# Fitting a minibinder to a bacterial YCII-related protein

The site on this bacterial YCII-related domain-containing protein mixes nonpolar side chains with aspartates and arginines. Covering nonpolar surface is generally favorable, but taking water away from a charge is costly unless a polar partner replaces it. A binder has to manage both on one face.

Target sequence: MQYLLLICDDPEAEPYDPARDTIGDWVADNDAQGRTITGNRLRPPADAKTVRVRGDETLITDGPFAETRETIAGFDLLECGSLAEALDVAARHPMARFGRVEVRAVWPFEG

Starting minibinder, 75 residues: MKTREEIIEEIINLVKEYFSDEYVEDIREYFFENPAGFHFFRRDLYKLYRKGKIPREKFKKALELLKEYVEELEQ

Predicted structure:
């Protein structure tokens, strides 16, 4: 099953420590285990646009849709055998310590 | 003693030939303000290194400078 990992900053996270940011090992393990589908960074929230259509009006506003406390900075899409595996993989992502990682199971369309 | 800005420019001068001009301007503006920025810049460098696009010496120096930058934030 596919799992979307949202990589976020978190003001309550542990202070960033470059010596503990072992992203290379995380990526290499996912590649070796056949989990990697795609992933990338996202532009800063200041560059985000939100588009809504209300009646005949298109409304475009600056910033992400959710006035959430979470700032999404990147994502990874992974193939995992279970939610338990996806959570284990997410826990080993360096940004799980220096930020937070949200895990969303993909719900494929029928057909 | 180097300032944060001097460390950023040192990083940029070291790696700019491996990135687009647009990305280099993004580095100056966005990537050195928060943990996600540091993390994803590190991930970019790792990708270049794995593809053989950046010499090992420059890759290691860029990571050392990033560490130095983070340490300056603590002051």
């Amino acid at each position: 099953m596919q799992y979307l990992l949202l990589i976020c900053d978190d003001p309550e996270a542990e202070p960033y420590d470059p010596a503990r940011d072992t992203i290379g090992d995380w990526v290499a393990d996912n590649d070796a285990q056949g989990r990697t589908i795609t992933g990338n960074r996202l532009r800063p929230p200041a560059d985000a646009k939100t588009v809504r259509v209300r009646g005949d009006e298109t409304l475009i506003t600056d910033g992400p849709f959710a006035e959430t406390r979470e700032t999404i900075a990147g994502f990874d899409l992974l193939e995992c055998g279970s939610l338990a595996e996806a959570l284990d993989v997410a826990a080993r992502h360096p940004m799980a310590r220096f930020g937070r990682v949200e895990v969303r199971a993909v719900w494929p369309f029928e057909g | 003693m180097k300032t944060r800005e001097e460390i950023i420019e040192e990083i940029i001068n070291l790696v700019k030939e491996y990135f687009s001009d647009e990305y280099v301007e993004d580095i100056r503006e966005y990537f050195f303000e928060n943990p996600a920025g540091f993390h994803f810049f590190r991930r970019d460098l790792y990708k270049l290194y794995r593809k053989g696009k950046i010499p090992r010496e420059k890759f290691k120096k860029a990571l050392e400078l990033l560490k130095e930058y983070v340490e300056e934030l603590e002051q």

All structures and outcomes here are computed predictions, with nothing measured in the laboratory. Each trial makes several replacements in the baseline, the best binder so far, so its outcome belongs to the whole set.

## Trial 1: N34K+A36N+R50N

With N34K+A36N+R50N, predicted affinity falls far below that of the starting design. In the baseline, binder N34 rests against target D9, the backbone of binder A36 hydrogen-bonds to that aspartate, and binder R50 forms a salt bridge with target D31. The variant cannot be placed reliably, so its contacts are unknown. Crowding at position 36 and removal of the arginine are both possible causes.

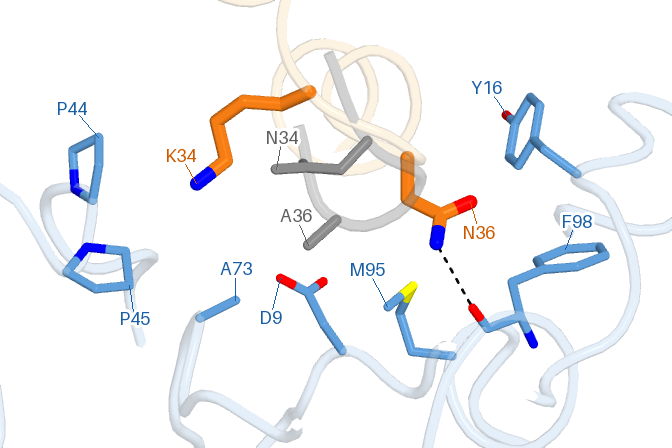
Binder A36N and N34K near target D9, A73 and M95, with old side chains gray, new ones orange and target residues blue. Here and below, any dashes link polar atoms that lie close in one sampled model; the discussion ignores those that don't recur across predictions.

## Trial 2: Y46Q+R50V+V70M

Y46Q+R50V+V70M scores below the baseline. Binder Q46 still touches target G24 but lacks the tyrosine's hydrogen bond to that backbone and its contact with target V27. Valine at 50 gives up the salt bridge to target D31, while methionine at 70 keeps the valine's partners, target Y16 and P18. The lost polar contacts plausibly outweigh a new one between binder L66 and target P18.

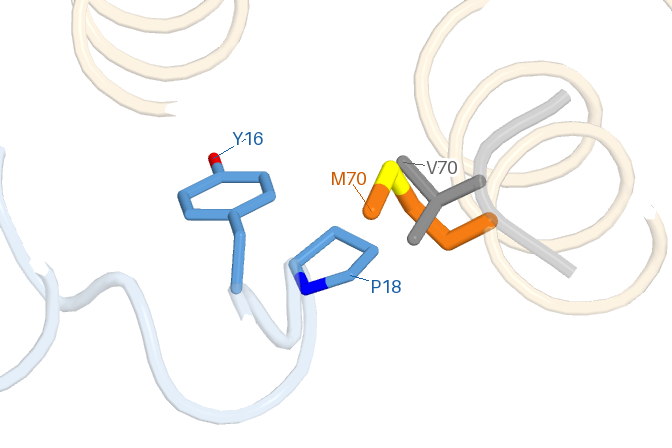
Binder V70M beside target Y16 and P18.

## Trial 3: F31V+N34T+H39S

Predicted affinity rises sharply with F31V+N34T+H39S, which becomes the baseline. Binder H39 lies among target D21, I23, H93, P94 and M95; the much smaller serine retains the hydrogen bond to D21 and the contact with M95. Threonine at 34 stays against target D9, and valine at 31 lets go of target R41.

Binder P35 and A36 now reach target M95, and binder Y30 hydrogen-bonds to target R43. Shedding bulk may let the start of helix 3 settle more snugly, although no replacement can be credited alone.

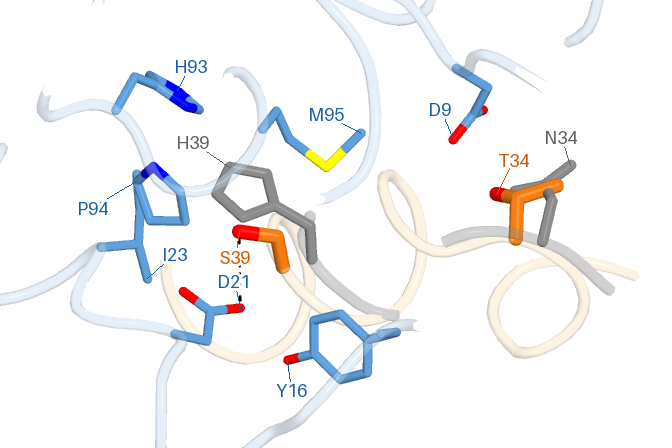
Binder H39S and N34T with target D9, D21, H93, P94 and M95.

## Trial 4: D26E+F40V+K67V

D26E+F40V+K67V lands far below the new baseline, with no dependable bound arrangement. Before the change, binder F40 spans target I7, R41, A73 and G74, binder D26 pairs with target R43, and binder K67 leans on target P18. Valine probably cannot cover what the ring covers, and the longer glutamate may shift the salt bridge, but neither idea can be checked here.

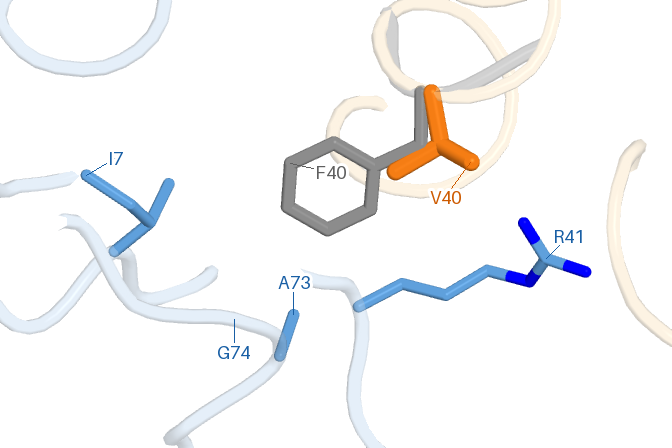
Binder F40V among target I7, R41, A73 and G74.

## Trial 5: A36E+S39D+F40L

For A36E+S39D+F40L, predicted affinity falls steeply. In the baseline, binder A36 and S39 hydrogen-bond to target D9 and D21 respectively, so both new carboxylates would face acidic residues. Leucine also removes the flat ring at binder position 40. Charge repulsion is a reasonable suspect, though the variant's placement is too uncertain to show it.

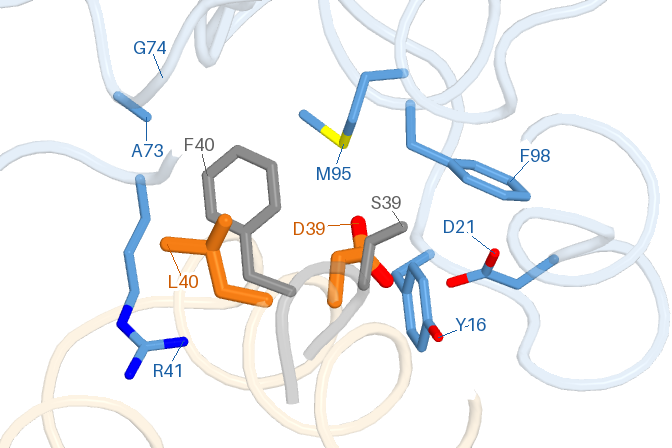
Binder F40L and S39D, laid onto the earlier design's pose, near target D21, R41, A73 and M95.

## Trial 6: Y23E+A36I+V70T

The variant Y23E+A36I+V70T scores far below the baseline. Isoleucine at 36 touches target I7, C8, D9, A73 and M95, a wider spread than alanine manages, yet the backbone hydrogen bond to D9 disappears. Glutamate at 23 loses the tyrosine's contact with target R41, while threonine at 70 keeps the same neighbors. Binder T34 also leaves target D9, and binder Y30 loses its hydrogen bond, suggesting that added bulk displaces the adjoining loop.

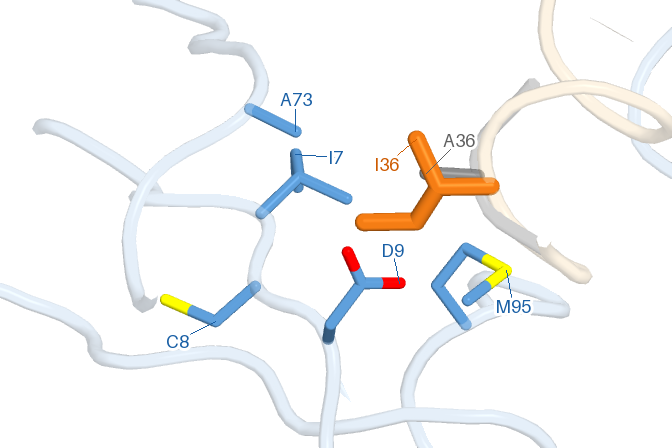
Binder A36I with target I7, C8, D9, A73 and M95.

## Trial 7: A36H+R50M+V70Y

A36H+R50M+V70Y brings a large fall in predicted affinity. Histidine at 36 makes its own hydrogen bond to target D9 in place of the backbone one, and tyrosine at 70 bonds to the backbone of target Y16. However, methionine at 50 cannot pair with target D31, and binder Y30, T34 and S39 each lose a contact. New hydrogen bonds apparently do not repay the disruption around them.

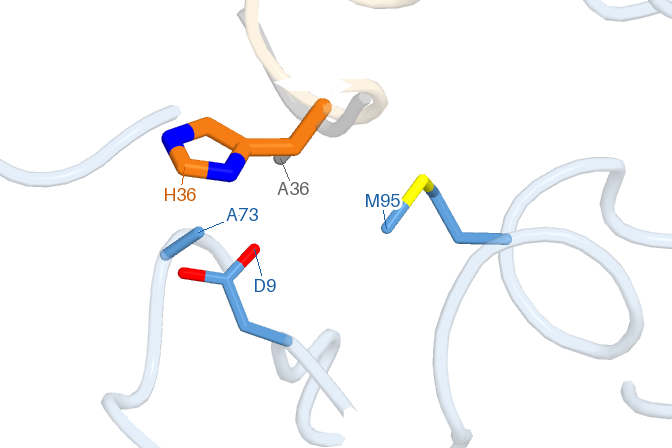
Binder A36H beside target D9, A73 and M95.

## Trial 8: T34K+A36K+V70I

Predicted affinity is much lower with T34K+A36K+V70I. Binder K36 trades the backbone hydrogen bond for a salt bridge to target D9, which binder K34 only grazes. Isoleucine at 70 preserves the valine's contacts. Elsewhere, binder F40 loses target I7 and G74, and binder P35 shifts from target M95 to F98. Even a complementary charge seems a poor bargain if its side chain disturbs the neighboring packing.

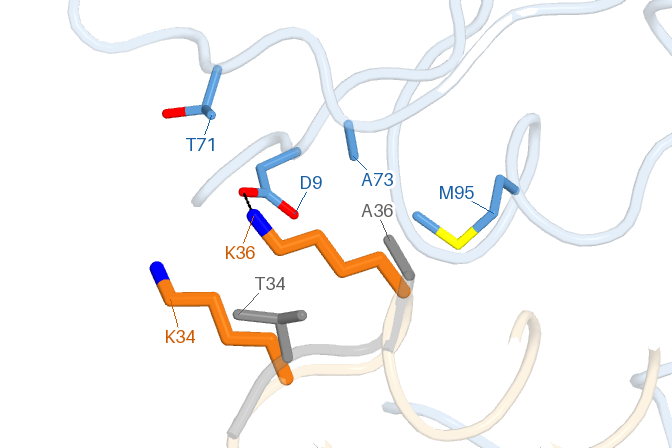
Binder A36K and T34K near target D9, T71, A73 and M95.

## Trial 9: L14V+F38R+R42L

L14V+F38R+R42L scores above the baseline and is carried forward. Binder R42 holds target D21 through a salt bridge and a hydrogen bond to its backbone. Leucine surrenders both, but stays against D21 and adds target I23, a good nonpolar match that may explain the gain.

Arginine at 38 lies on target Y16 as the phenylalanine does, and binder L66 gains target P18. Position 14, in helix 1, has no lasting target contact before or after, so any effect from it is presumably indirect.

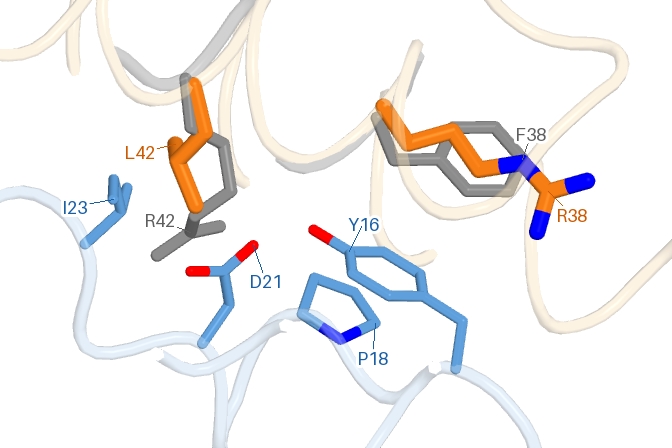
Binder R42L and F38R with target Y16, P18, D21 and I23.

## Trial 10: E22L+T34K+R43V

Against this new baseline, E22L+T34K+R43V lowers predicted affinity greatly. Binder R43 does two jobs, lying along target I23 and V27 while its charged tip pairs with target D76. Valine keeps only the I23 contact. This looks like the main cost, since lysine at 34 still meets target D9 and the replaced binder E22 only brushes target R43.

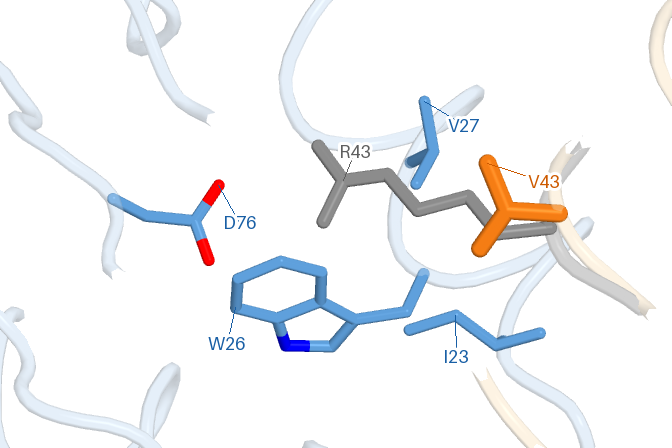
Binder R43V among target I23, W26, V27 and D76.

## Trial 11: P35Y+L42W+R43M

P35Y+L42W+R43M scores far below the baseline and yields no trustworthy complex. Binder P35 ordinarily fits against target Y16 and M95, and binder L42 against target D21 and I23. Large aromatic rings may overfill those spaces, while uncharged methionine at 43 cannot maintain the salt bridge to target D76.

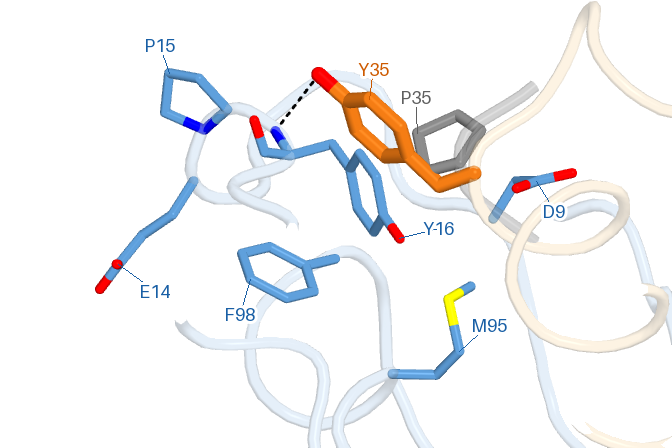
Binder P35Y near target D9, Y16, M95 and F98.

## Trial 12: Y30F+F40Q+E74V

With Y30F+F40Q+E74V, predicted affinity is about level, and the baseline stays. Glutamine at 40 loses target I7 and G74, but remains against target R41 and hydrogen-bonds to the backbone of target A73. That bond may compensate for the missing ring. Phenylalanine at 30 keeps target P44 without the hydrogen bond to target R43, which therefore looks dispensable here. Valine at 74 loses only a glancing contact with target Y16.

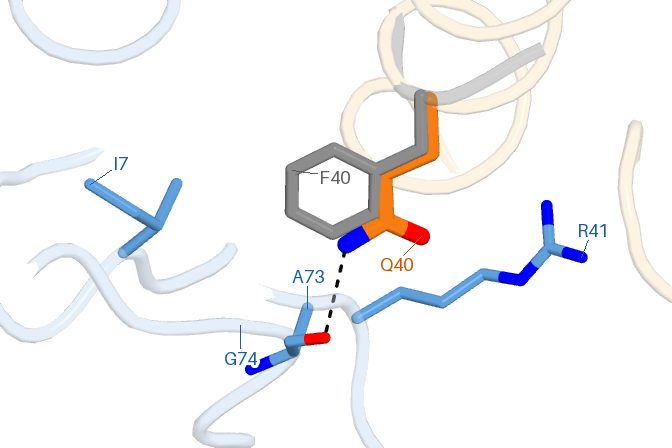
Binder F40Q with target I7, R41, A73 and G74.

## Trial 13: R38A+D44T+R50K

A steep fall in predicted affinity follows R38A+D44T+R50K. Binder D44 forms a salt bridge with target R41, which threonine scarcely reaches. Binder R50, resting on target A28 in this baseline, loses steady contact as lysine, while alanine at 38 still touches target Y16. Depriving target R41 of its acidic partner is a likely cost, though the trial does not isolate it.

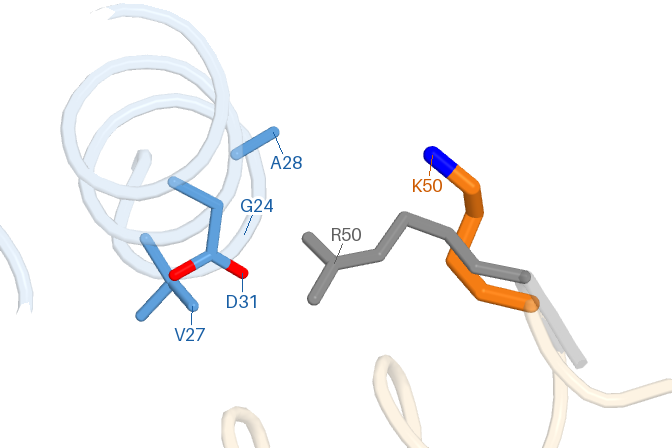
Binder R50K near target G24, V27, A28 and D31.

## Trial 14: A36L+S39G+L42Q

A36L+S39G+L42Q comes in far below the baseline. Like isoleucine earlier, leucine at 36 touches more of the target but forfeits the backbone hydrogen bond to target D9. Glycine at 39 has no hydroxyl for target D21, and glutamine at 42 exchanges contact with target I23 for a hydrogen bond to target Y16. Binder P35 loses both target Y16 and M95, consistent with the start of helix 3 being unseated.

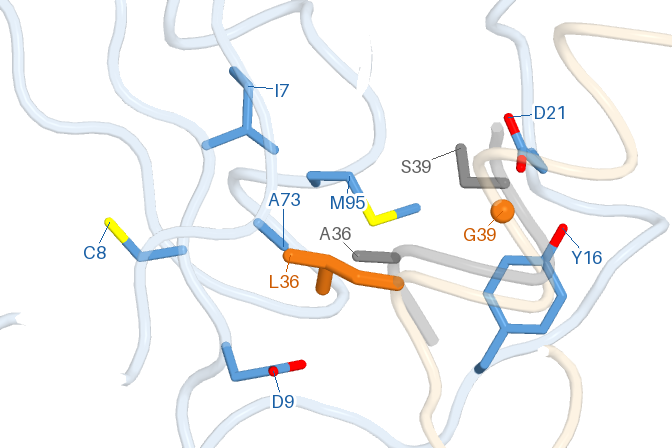
Binder A36L and S39G with target I7, D9, D21 and M95.

## Trial 15: S39D+F40V+R50Y

Predicted affinity drops a long way with S39D+F40V+R50Y. Aspartate at 39 puts a negative charge close to target D21, where serine offers a hydrogen bond. Valine at 40 reaches only target R41, and tyrosine at 50 touches target G24 instead of A28. Repulsion and thinner packing probably both contribute.

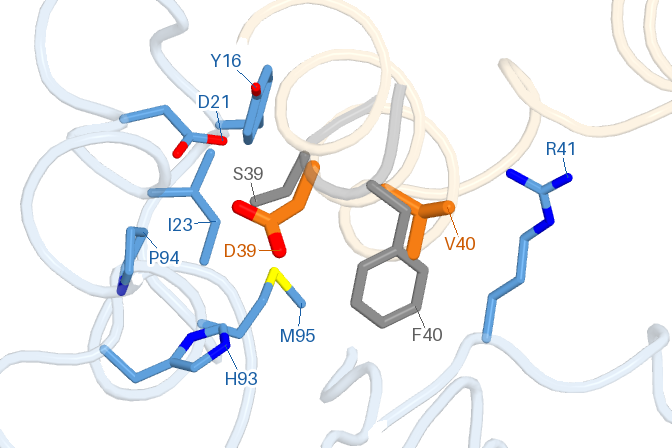
Binder S39D and F40V near target D21, I23, R41 and M95.

## Trial 16: R38M+F40I+L42F

The combination R38M+F40I+L42F scores far below the baseline. Binder positions 38 and 42 keep their partners, but isoleucine at 40 loses target I7 and G74 without gaining the hydrogen bond that glutamine makes. Binder P35 also loses target M95. Nonpolar character alone seems insufficient at 40, although the larger ring at 42 could share the blame.

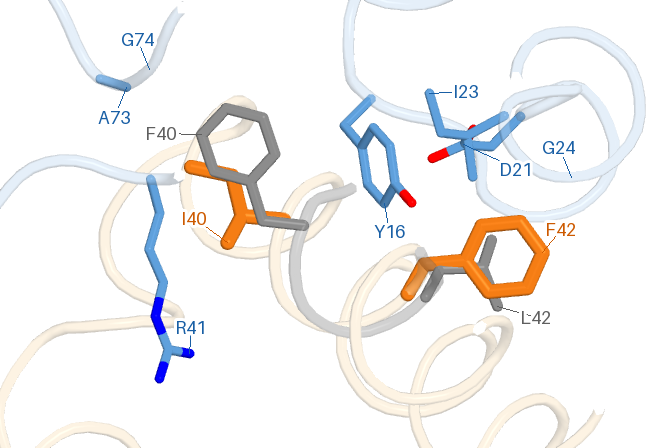
Binder F40I and L42F with target D21, I23, R41, A73 and G74.

## The resulting design and what the target favors

The best design comes from trial 9 and carries L14V+F31V+N34T+F38R+H39S+R42L. Its predicted affinity is far above that of the start, and its interface is modelled with confidence.

Final sequence: MKTREEIIEEIINVVKEYFSDEYVEDIREYVFETPAGRSFFLRDLYKLYRKGKIPREKFKKALELLKEYVEELEQ

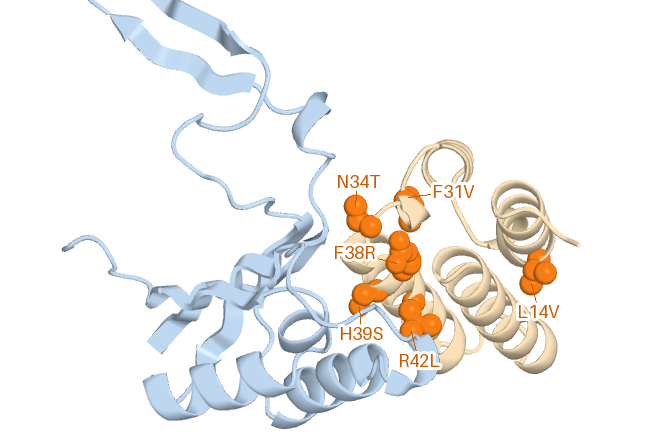
The whole final complex, with the target pale blue, the binder pale orange and side chains that differ from the start as orange spheres.

The predictions favor an interface carried by binder helix 3, beginning with compact residues. Binder P35, A36 and S39 gather around target M95, with the A36 backbone bonding to target D9 and S39 to target D21. Position 40 suits phenylalanine, or possibly glutamine with its bond to the target backbone. Leucine at 42 suits target I23.

Around this center, the favored design pairs charges: binder R43 with target D76, binder D44 with target R41, and binder D26 with target R43. Binder Y23 and Y30 cover target R41 and P44, while binder R38 and helix 4 cover the region of target Y16 and P18.

Because the replacements come in groups, each warning is an inference. The predictions disfavor anything larger than alanine at 36, aspartate or glycine at 39, and valine, leucine or isoleucine at 40. They also favor keeping arginine at 43 and 50 and aspartate at 44.